Fitting a nanobody to a DUF2750 protein

The surface covered by this nanobody was mostly helical, with acidic side chains lying among leucines, tyrosines and a methionine. It belonged to the target, a DUF2750 domain-containing protein from Oceanospirillaceae.

Target sequence: MRFTPYDEEYAAVPELRGAELLDYFLLRAFETEEVWSLREGKDWMIRDASEHRVMSLWPYKRYASDAALDIWQSGRPDAVALEYFLEDIIPELIADNILFDVMPRNGETGFLISPQKLASIFEGMMDAGEYRLDG

Starting nanobody (VHH) sequence: QVQLVESGGGLVQPGGSLRLSCAASRSLSSFTSVGWYRQAPGKERESVASHILGLFSDYADSVKGRFTISRDNAKNTVYLQMNSLKPEDTAVYYCTTLDRDTYSTSWGQGTQVTVSS

Predicted structure:
């Protein structure tokens, strides 16, 4: 199981647009079973983005590190297991009306998505995988 | 539901070549990812090669430089060209897809590749 992007993959990330950013994140985070973001101290970094408060998500440390070195220098890359993310982190973010900014890169906003929708997608992916293995 | 039909597996000597094919029942543009996994006896399935979002191809380190994924969009078919085959490549090879809209994974029934003297 790979925990860093391939060179060709990394070079192609700037070309991802719109829903492709979400698609890429889902693919890689589901494969690794972990999600990367930035911390400020003990808390997750939450930012204002127009009319929303957002938490950034990446599938690999490399992307979170790039963002921290570029424009979010107070942030420290950190990961959580996908199961913990879905069970413990997402419910708290729903209560606080926080959105996810998925795959921001090169100073550009990624794909904005609600925690409810993202959790629903991951749960669907996990169910399909479990059913396929049993079938 | 998408149907995936693999072909092209078989018995080959070390150093030989095979080309696997996977015919999909839908356009390849409907998938976030198309690719190949393999499973050797007693081992976990592992990704071999994938073509992601029509933008890039990924390869496992163990096959990079020897295997090439390609596709023919007009035929809804994905290929895996396997060169310089080694006994360690012996496995059942599965075609896989990830649906762009539902994020469901689909798998073919698999094709056996055996590399042996």
């Amino acid at each position: 199981m790979r925990f860093t992007p391939y060179d060709e993959e990394y070079a192609a990330v700037p070309e991802l647009r719109g829903a492709e950013l979400l698609d890429y994140f889902l693919l890689r985070a589901f494969e690794t079973e972990e999600v990367w973001s930035l911390r400020e101290g003990k808390d997750w970094m939450i930012r204002d983005a127009s009319e929303h408060r957002v938490m950034s998500l990446w599938p690999y440390k490399r992307y979170a590190s790039d963002a921290a070195l570029d424009i979010w220098q107070s942030g420290r890359p950190d990961a959580v297991a996908l199961e913990y993310f879905l069970e413990d982190i997402i419910p708290e973010l729903i209560a606080d009306n926080i959105l996810f900014d998925v795959m921001p890169r090169n100073g550009e906003t990624g794909f904005l998505i609600s925690p409810q929708k993202l959790a629903s997608i991951f749960e669907g992916m996990m169910d399909a995988g479990e059913y396929r293995l049993d079938g | 539901q998408v149907q995936l039909v693999e072909s092209g597996g078989g018995l080959v000597q070390p150093g030989g070549s095979l080309r696997l094919s996977c015919a999909a029942s839908r356009s390849l543009s409907s998938f976030t990812s198309v690719g190949w996994y393999r499973q050797a006896p007693g081992k976990e399935r592992e990704s071999v090669a994938s073509h992601i979002l029509g933008l890039f191809s990924d390869y496992a380190d163990s096959v990079k430089g020897r295997f090439t994924i390609s596709r023919d969009n007009a035929k809804n078919t994905v290929y895996l060209q396997m060169n310089s085959l080694k006994p360690e490549d012996t496995a059942v090879y599965y075609c896989t897809t990830l649906d762009r809209d539902t994020y469901s994974t689909s798998w073919g029934q698999g094709t056996q590749v055996t590399v042996s003297s």

All the structures and binding outcomes here came from computer prediction, and none was measured. Residues are numbered sequentially along each chain, without an antibody numbering scheme. Each candidate carried one replacement in the binder and was compared with the reference, the best design up to that point.

1. Ile52Asp changed a CDR2 residue that rested against the target's Leu27. The variant was predicted to lose affinity, and the starting design remained the reference. No reliable binding pose emerged, so its contacts could not be read. A likely explanation is that a charged carboxylate, which is costly to pull out of water, made a poor partner for leucine.

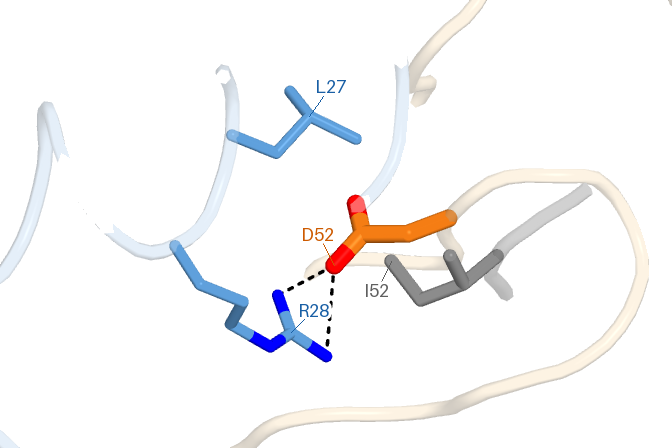
Ile52Asp near Leu27 and Arg28, with the old side chain in gray, the new one in orange and the target's residues in blue. The close-ups each come from a single predicted structure, whose polar contacts are dashed; a bond that most other predictions lack is treated as absent in the text.

2. Leu55Lys, also in CDR2, replaced a leucine that only grazed the target's Leu16. With lysine in place, the binder was predicted to bind far better. Lys55 formed a salt bridge with the target's Glu20, and the binder's Leu53 came into contact with Leu16. An underused hydrophobic side chain had apparently given way to a charge that suited this acidic patch. This candidate became the reference.

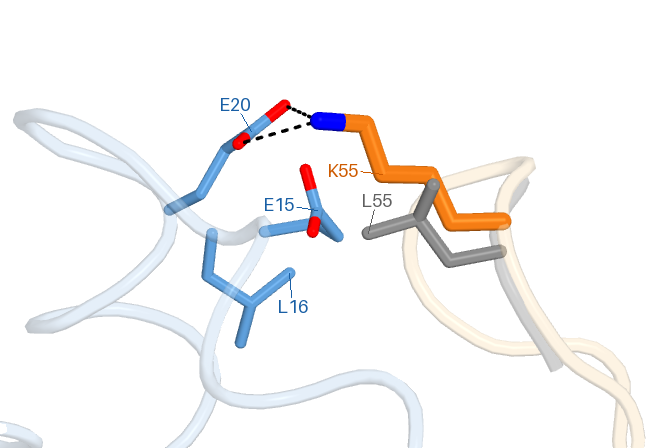
Leu55Lys with the target's Glu15, Leu16 and Glu20.

3. Thr32Ile altered a CDR1 residue lying against the target's Asp23. Next to the reference, this variant bound better in the prediction. Ile32 kept the Asp23 contact and also reached the target's Leu27, while the binder's Leu53 picked up Glu20. Isoleucine is branched like threonine but longer and nonpolar, which probably let it cover more of the leucine. It was carried forward alongside Lys55.

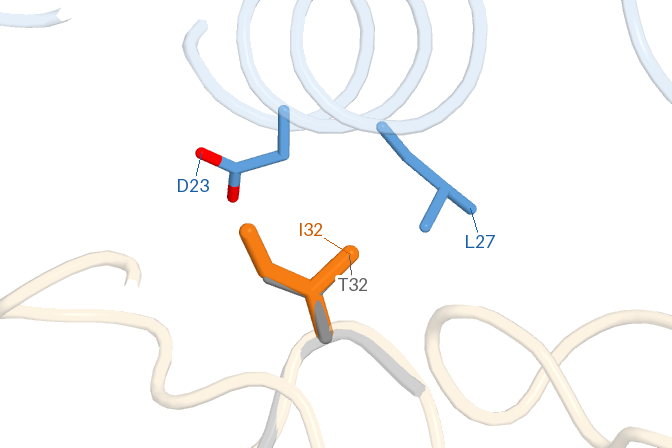
Thr32Ile with the target's Asp23 and Leu27.

4. Asp58Glu lengthened a CDR2 side chain that touched the target's Tyr6 and formed a salt bridge with Arg28, close to the like charge of Glu9. Predicted affinity declined, and the reference stood. Glu58 kept those relationships, but the binder's Leu53 lost the target's Leu16 and Glu20. Lys55 gained contact with Leu16 while losing a hydrogen bond to the backbone of the target's Glu15. The extra methylene may have displaced the rest of the loop.

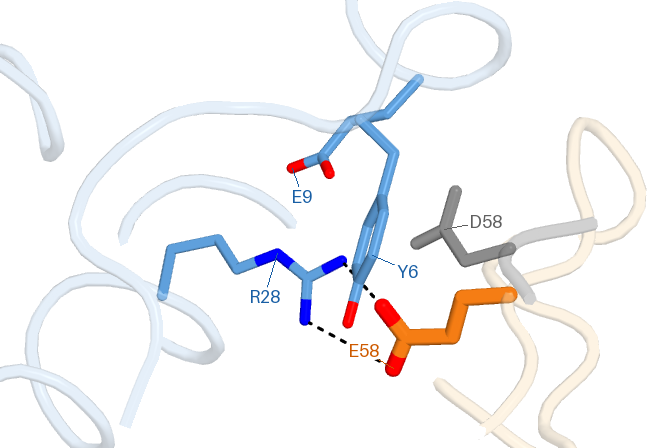
Asp58Glu with the target's Tyr6, Glu9 and Arg28.

5. Phe56Trp enlarged a CDR2 ring that sat against the target's Glu9, Ala12 and Tyr24. This replacement weakened the modelled interaction and was not kept. Tryptophan reached the same partners, but the binder's Leu53 and Lys55 both lost packing against Glu20, and Lys55 again traded its Glu15 hydrogen bond for a Leu16 contact. The bigger ring seems to have unsettled its neighbours without finding anything new.

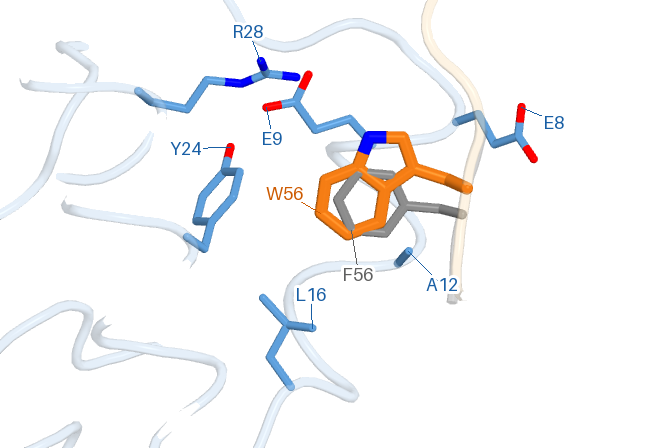
Phe56Trp with target residues including Glu9, Ala12 and Tyr24.

6. Leu53Phe put an aromatic ring where a CDR2 leucine met the target's Leu16 and Glu20. The result was a weaker predicted binder, so leucine stayed. Phe53 added contacts with Asp23 and Tyr24, and the binder's Lys64 paired with the target's Asp7. However, Ile32 came away from Leu27, and Lys55 lost its hydrogen bond to Glu15. The ring's wider reach plausibly cost more in the surrounding fit than it contributed.

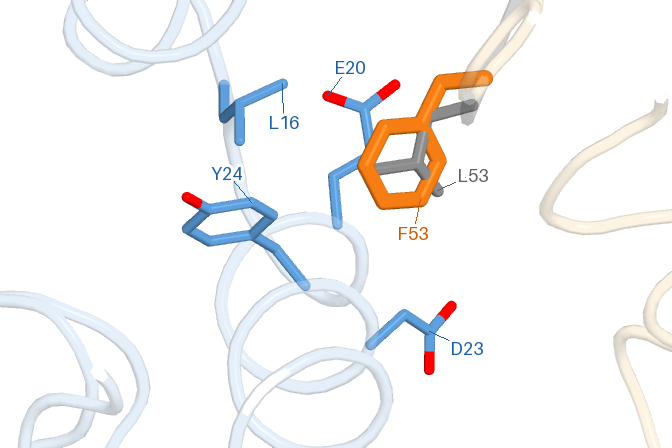
Leu53Phe with the target's Leu16, Glu20, Asp23 and Tyr24.

7. Leu98Phe made the same substitution in CDR3, at a residue touching the target's Leu27. The variant gained predicted affinity. Phe98 held on to Leu27 and extended to the target's Met125, while Lys64 in the binder's framework formed a salt bridge with Glu8. There was evidently room here for a ring to span the two hydrophobic side chains. The new reference carried Ile32, Lys55 and Phe98.

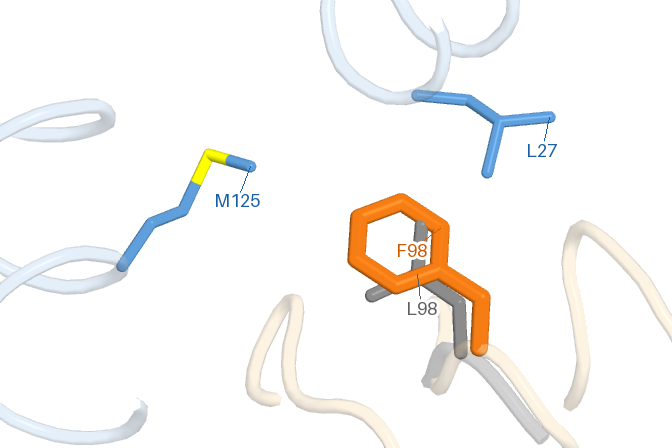
Leu98Phe with the target's Leu27 and Met125.

8. Val34Ile added a carbon to a CDR1 residue that had no consistent contact with the target. With isoleucine there, the binder was expected to bind about the same. Ile34 made no lasting contact either, so this conservative change probably lay too far from the interface to matter. The reference kept valine.

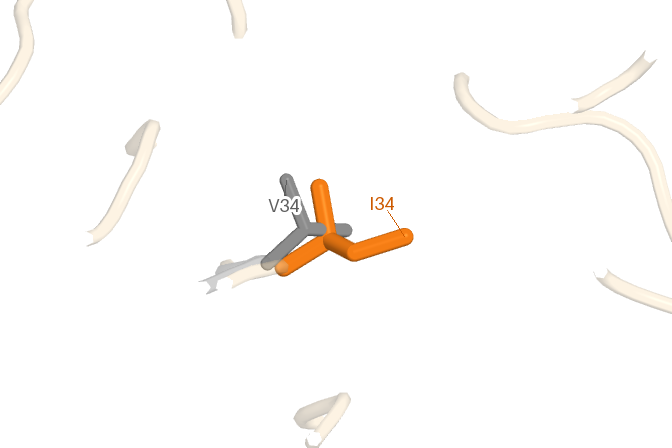
Val34Ile, with no target residue close enough to be drawn.

9. Phe98Tyr added a hydroxyl to the CDR3 ring lying between the target's Leu27 and Met125. Compared with the reference, this candidate was computed to bind worse, and it was set aside. Tyr98 retained Leu27 but lost Met125. The polar tip may have been hard to accommodate in this oily spot. Of leucine, phenylalanine and tyrosine, only the favored phenylalanine reached the methionine.

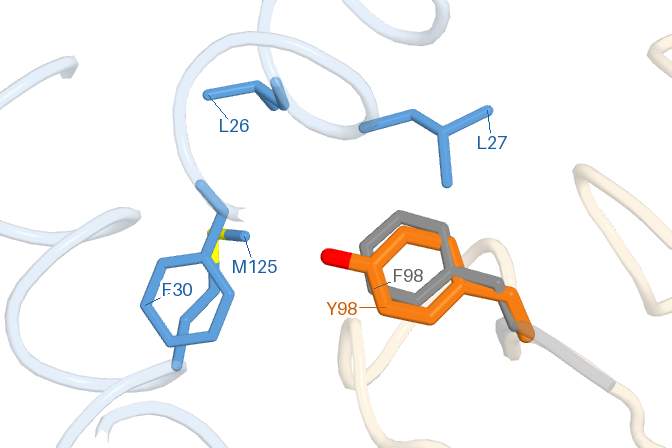
Phe98Tyr with the target's Leu26, Leu27, Phe30 and Met125.

10. Ser33Val replaced a small CDR1 residue that by then only brushed the target's Leu27. Predicted affinity fell sharply, and serine was retained. Val33 did settle against Leu27, and the binder's Leu53 gained Tyr24, but Leu53 and Lys55 lost their packing with Glu20, and the bridge from Lys64 to Glu8 disappeared. A branched side chain may have acted as a wedge here, although the contacts do not fully explain so large a drop.

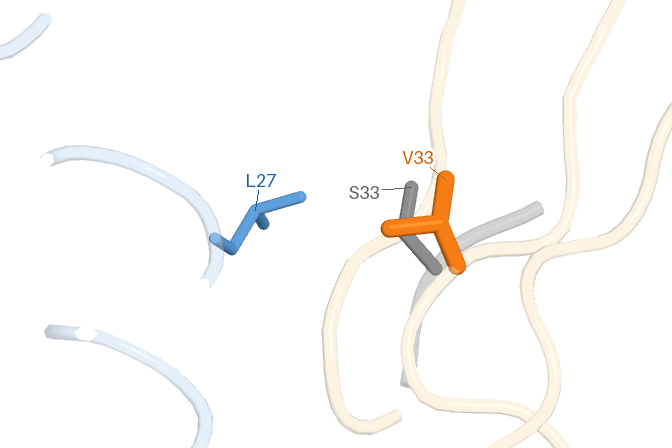
Ser33Val with the target's Leu27.

11. Ser104Thr added a methyl group to a CDR3 residue in marginal contact with the target's Ala128. It left the predicted interaction essentially unchanged. Thr104 had no stable partner on the target, suggesting that the serine's light touch had contributed little. The reference stayed as it was.

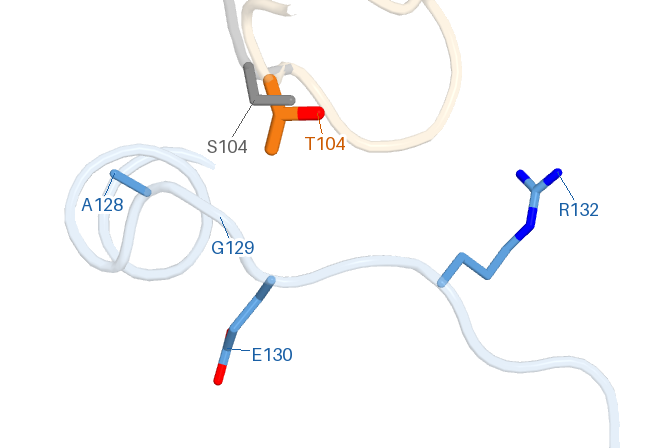
Ser104Thr with the target's Ala128, Gly129, Glu130 and Arg132.

12. Ser104Arg placed a long, positive side chain at the same position, where serine skimmed Ala128. This variant was about as effective a binder as the reference in the prediction, and it was not adopted. Arg104 lay against Ala128 but formed no salt bridge. The position probably sat at a tolerant rim of the interface, where an added contact was worth little.

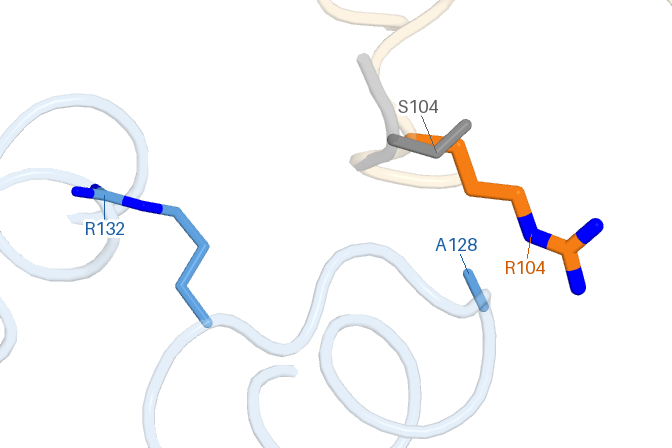
Ser104Arg with the target's Ala128 and Arg132.

13. Asp58Gly removed the side chain that now touched the target's Tyr6 and Glu9 and paired with Arg28. The variant lost predicted affinity and was dropped. Gly58 kept only a faint contact with Tyr6. The binder's Phe56 gained Glu8, but Lys55 lost its packing with Glu20 and Lys64 its bridge to Glu8. Any relief from repulsion by Glu9 apparently failed to make up for the missing Arg28 salt bridge and a more flexible backbone.

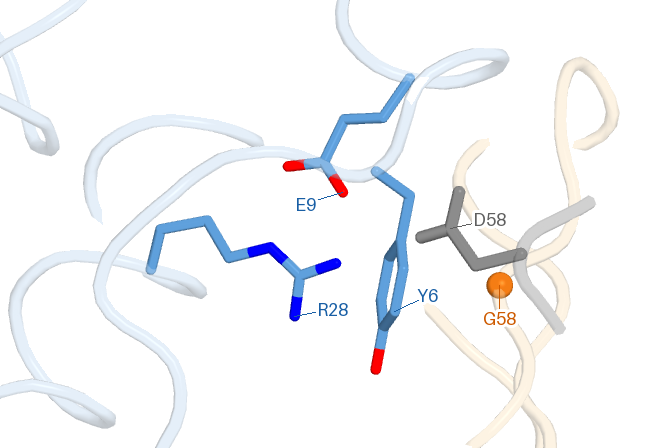
Asp58Gly with the target's Tyr6, Glu9 and Arg28.

14. Asp58Leu exchanged that aspartate, with its Tyr6, Glu9 and Arg28 partners, for an uncharged residue of similar shape. With leucine in place, the binder was predicted to bind worse, leaving the reference unchanged. Leu58 still met Tyr6 and Glu9, but it could not pair with Arg28, and the binder's Phe56 lost the target's Tyr24. Filling the space without supplying the charge seemed insufficient.

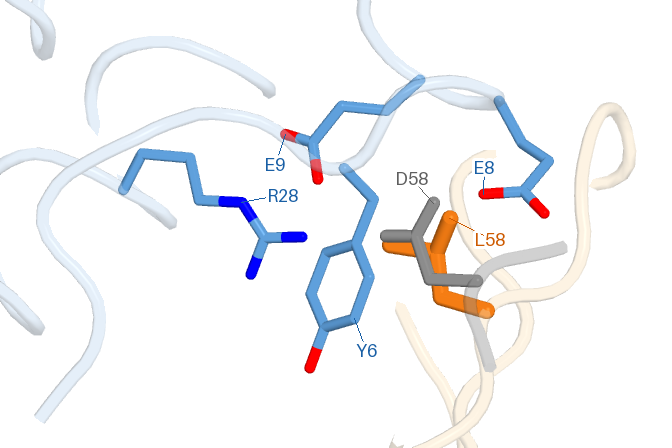
Asp58Leu with the target's Tyr6, Glu8, Glu9 and Arg28.

15. Asp58Glu was tried again, now alongside Phe98, replacing the aspartate held among the target's Tyr6, Glu9 and Arg28. Next to the reference, it bound far worse in the prediction and was not kept. Glu58 preserved the Arg28 bridge and Tyr6 contact but no longer nestled against Glu9, though their charges stayed close. The binder's Leu53 gained Tyr24, Lys55 shifted its packing from Glu20 to Leu16, and Lys64 let go of Glu8. Taken together, the variants suggest that position 58 needed both a negative charge and aspartate's short reach.

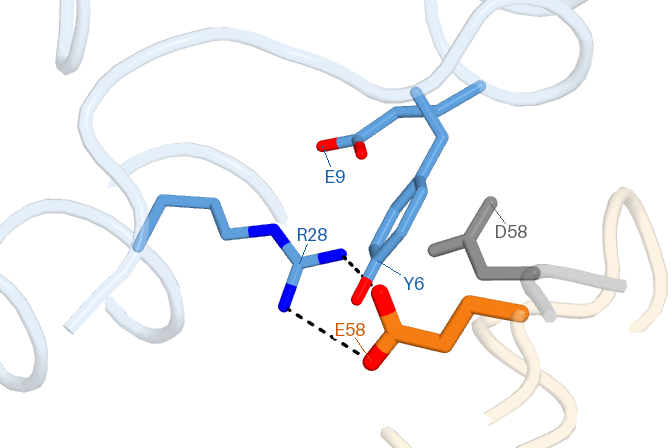
Asp58Glu with the target's Tyr6, Glu9 and Arg28.

The best design overall was candidate 7, combining Thr32Ile, Leu55Lys and Leu98Phe. It was predicted to bind far better than the starting nanobody, with a confidently modelled interface.

Final sequence: QVQLVESGGGLVQPGGSLRLSCAASRSLSSFISVGWYRQAPGKERESVASHILGKFSDYADSVKGRFTISRDNAKNTVYLQMNSLKPEDTAVYYCTTFDRDTYSTSWGQGTQVTVSS

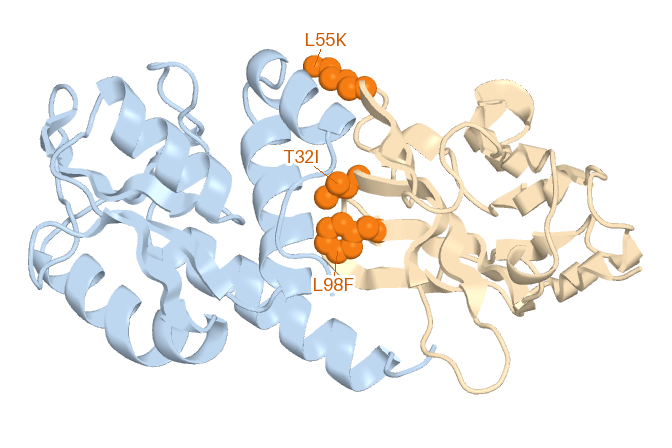
The final complex, with the target in pale blue, the binder in pale orange and the side chains that differ from the start as orange spheres.

For this target, the predictions favored a hydrophobic cover over Leu27, supplied by the binder's Ile32, Ile52 and Phe98, with that ring also reaching Met125. Around it they favored well-placed charges: lysine at binder position 55 for the target's Glu20, and aspartate at 58 for Arg28. The binder's Leu53, against Leu16 and Glu20, and Phe56, against Glu9, Ala12 and Tyr24, appeared large enough already. Arg100 paired with the target's Asp23, Lys64 paired with Glu8, and Tyr103 covered Leu26, Ile121 and Met125, though none of those three binder residues was varied.

The predictions argued against an acid at binder position 52, a hydroxyl on the ring at 98, bigger side chains at 33, 53 or 56, and glycine, leucine or glutamate at 58. The replacements tried at 34 and 104 made little difference. New contacts tended to help when they came without disturbing the existing ones, especially those CDR2 made around the target's Glu20.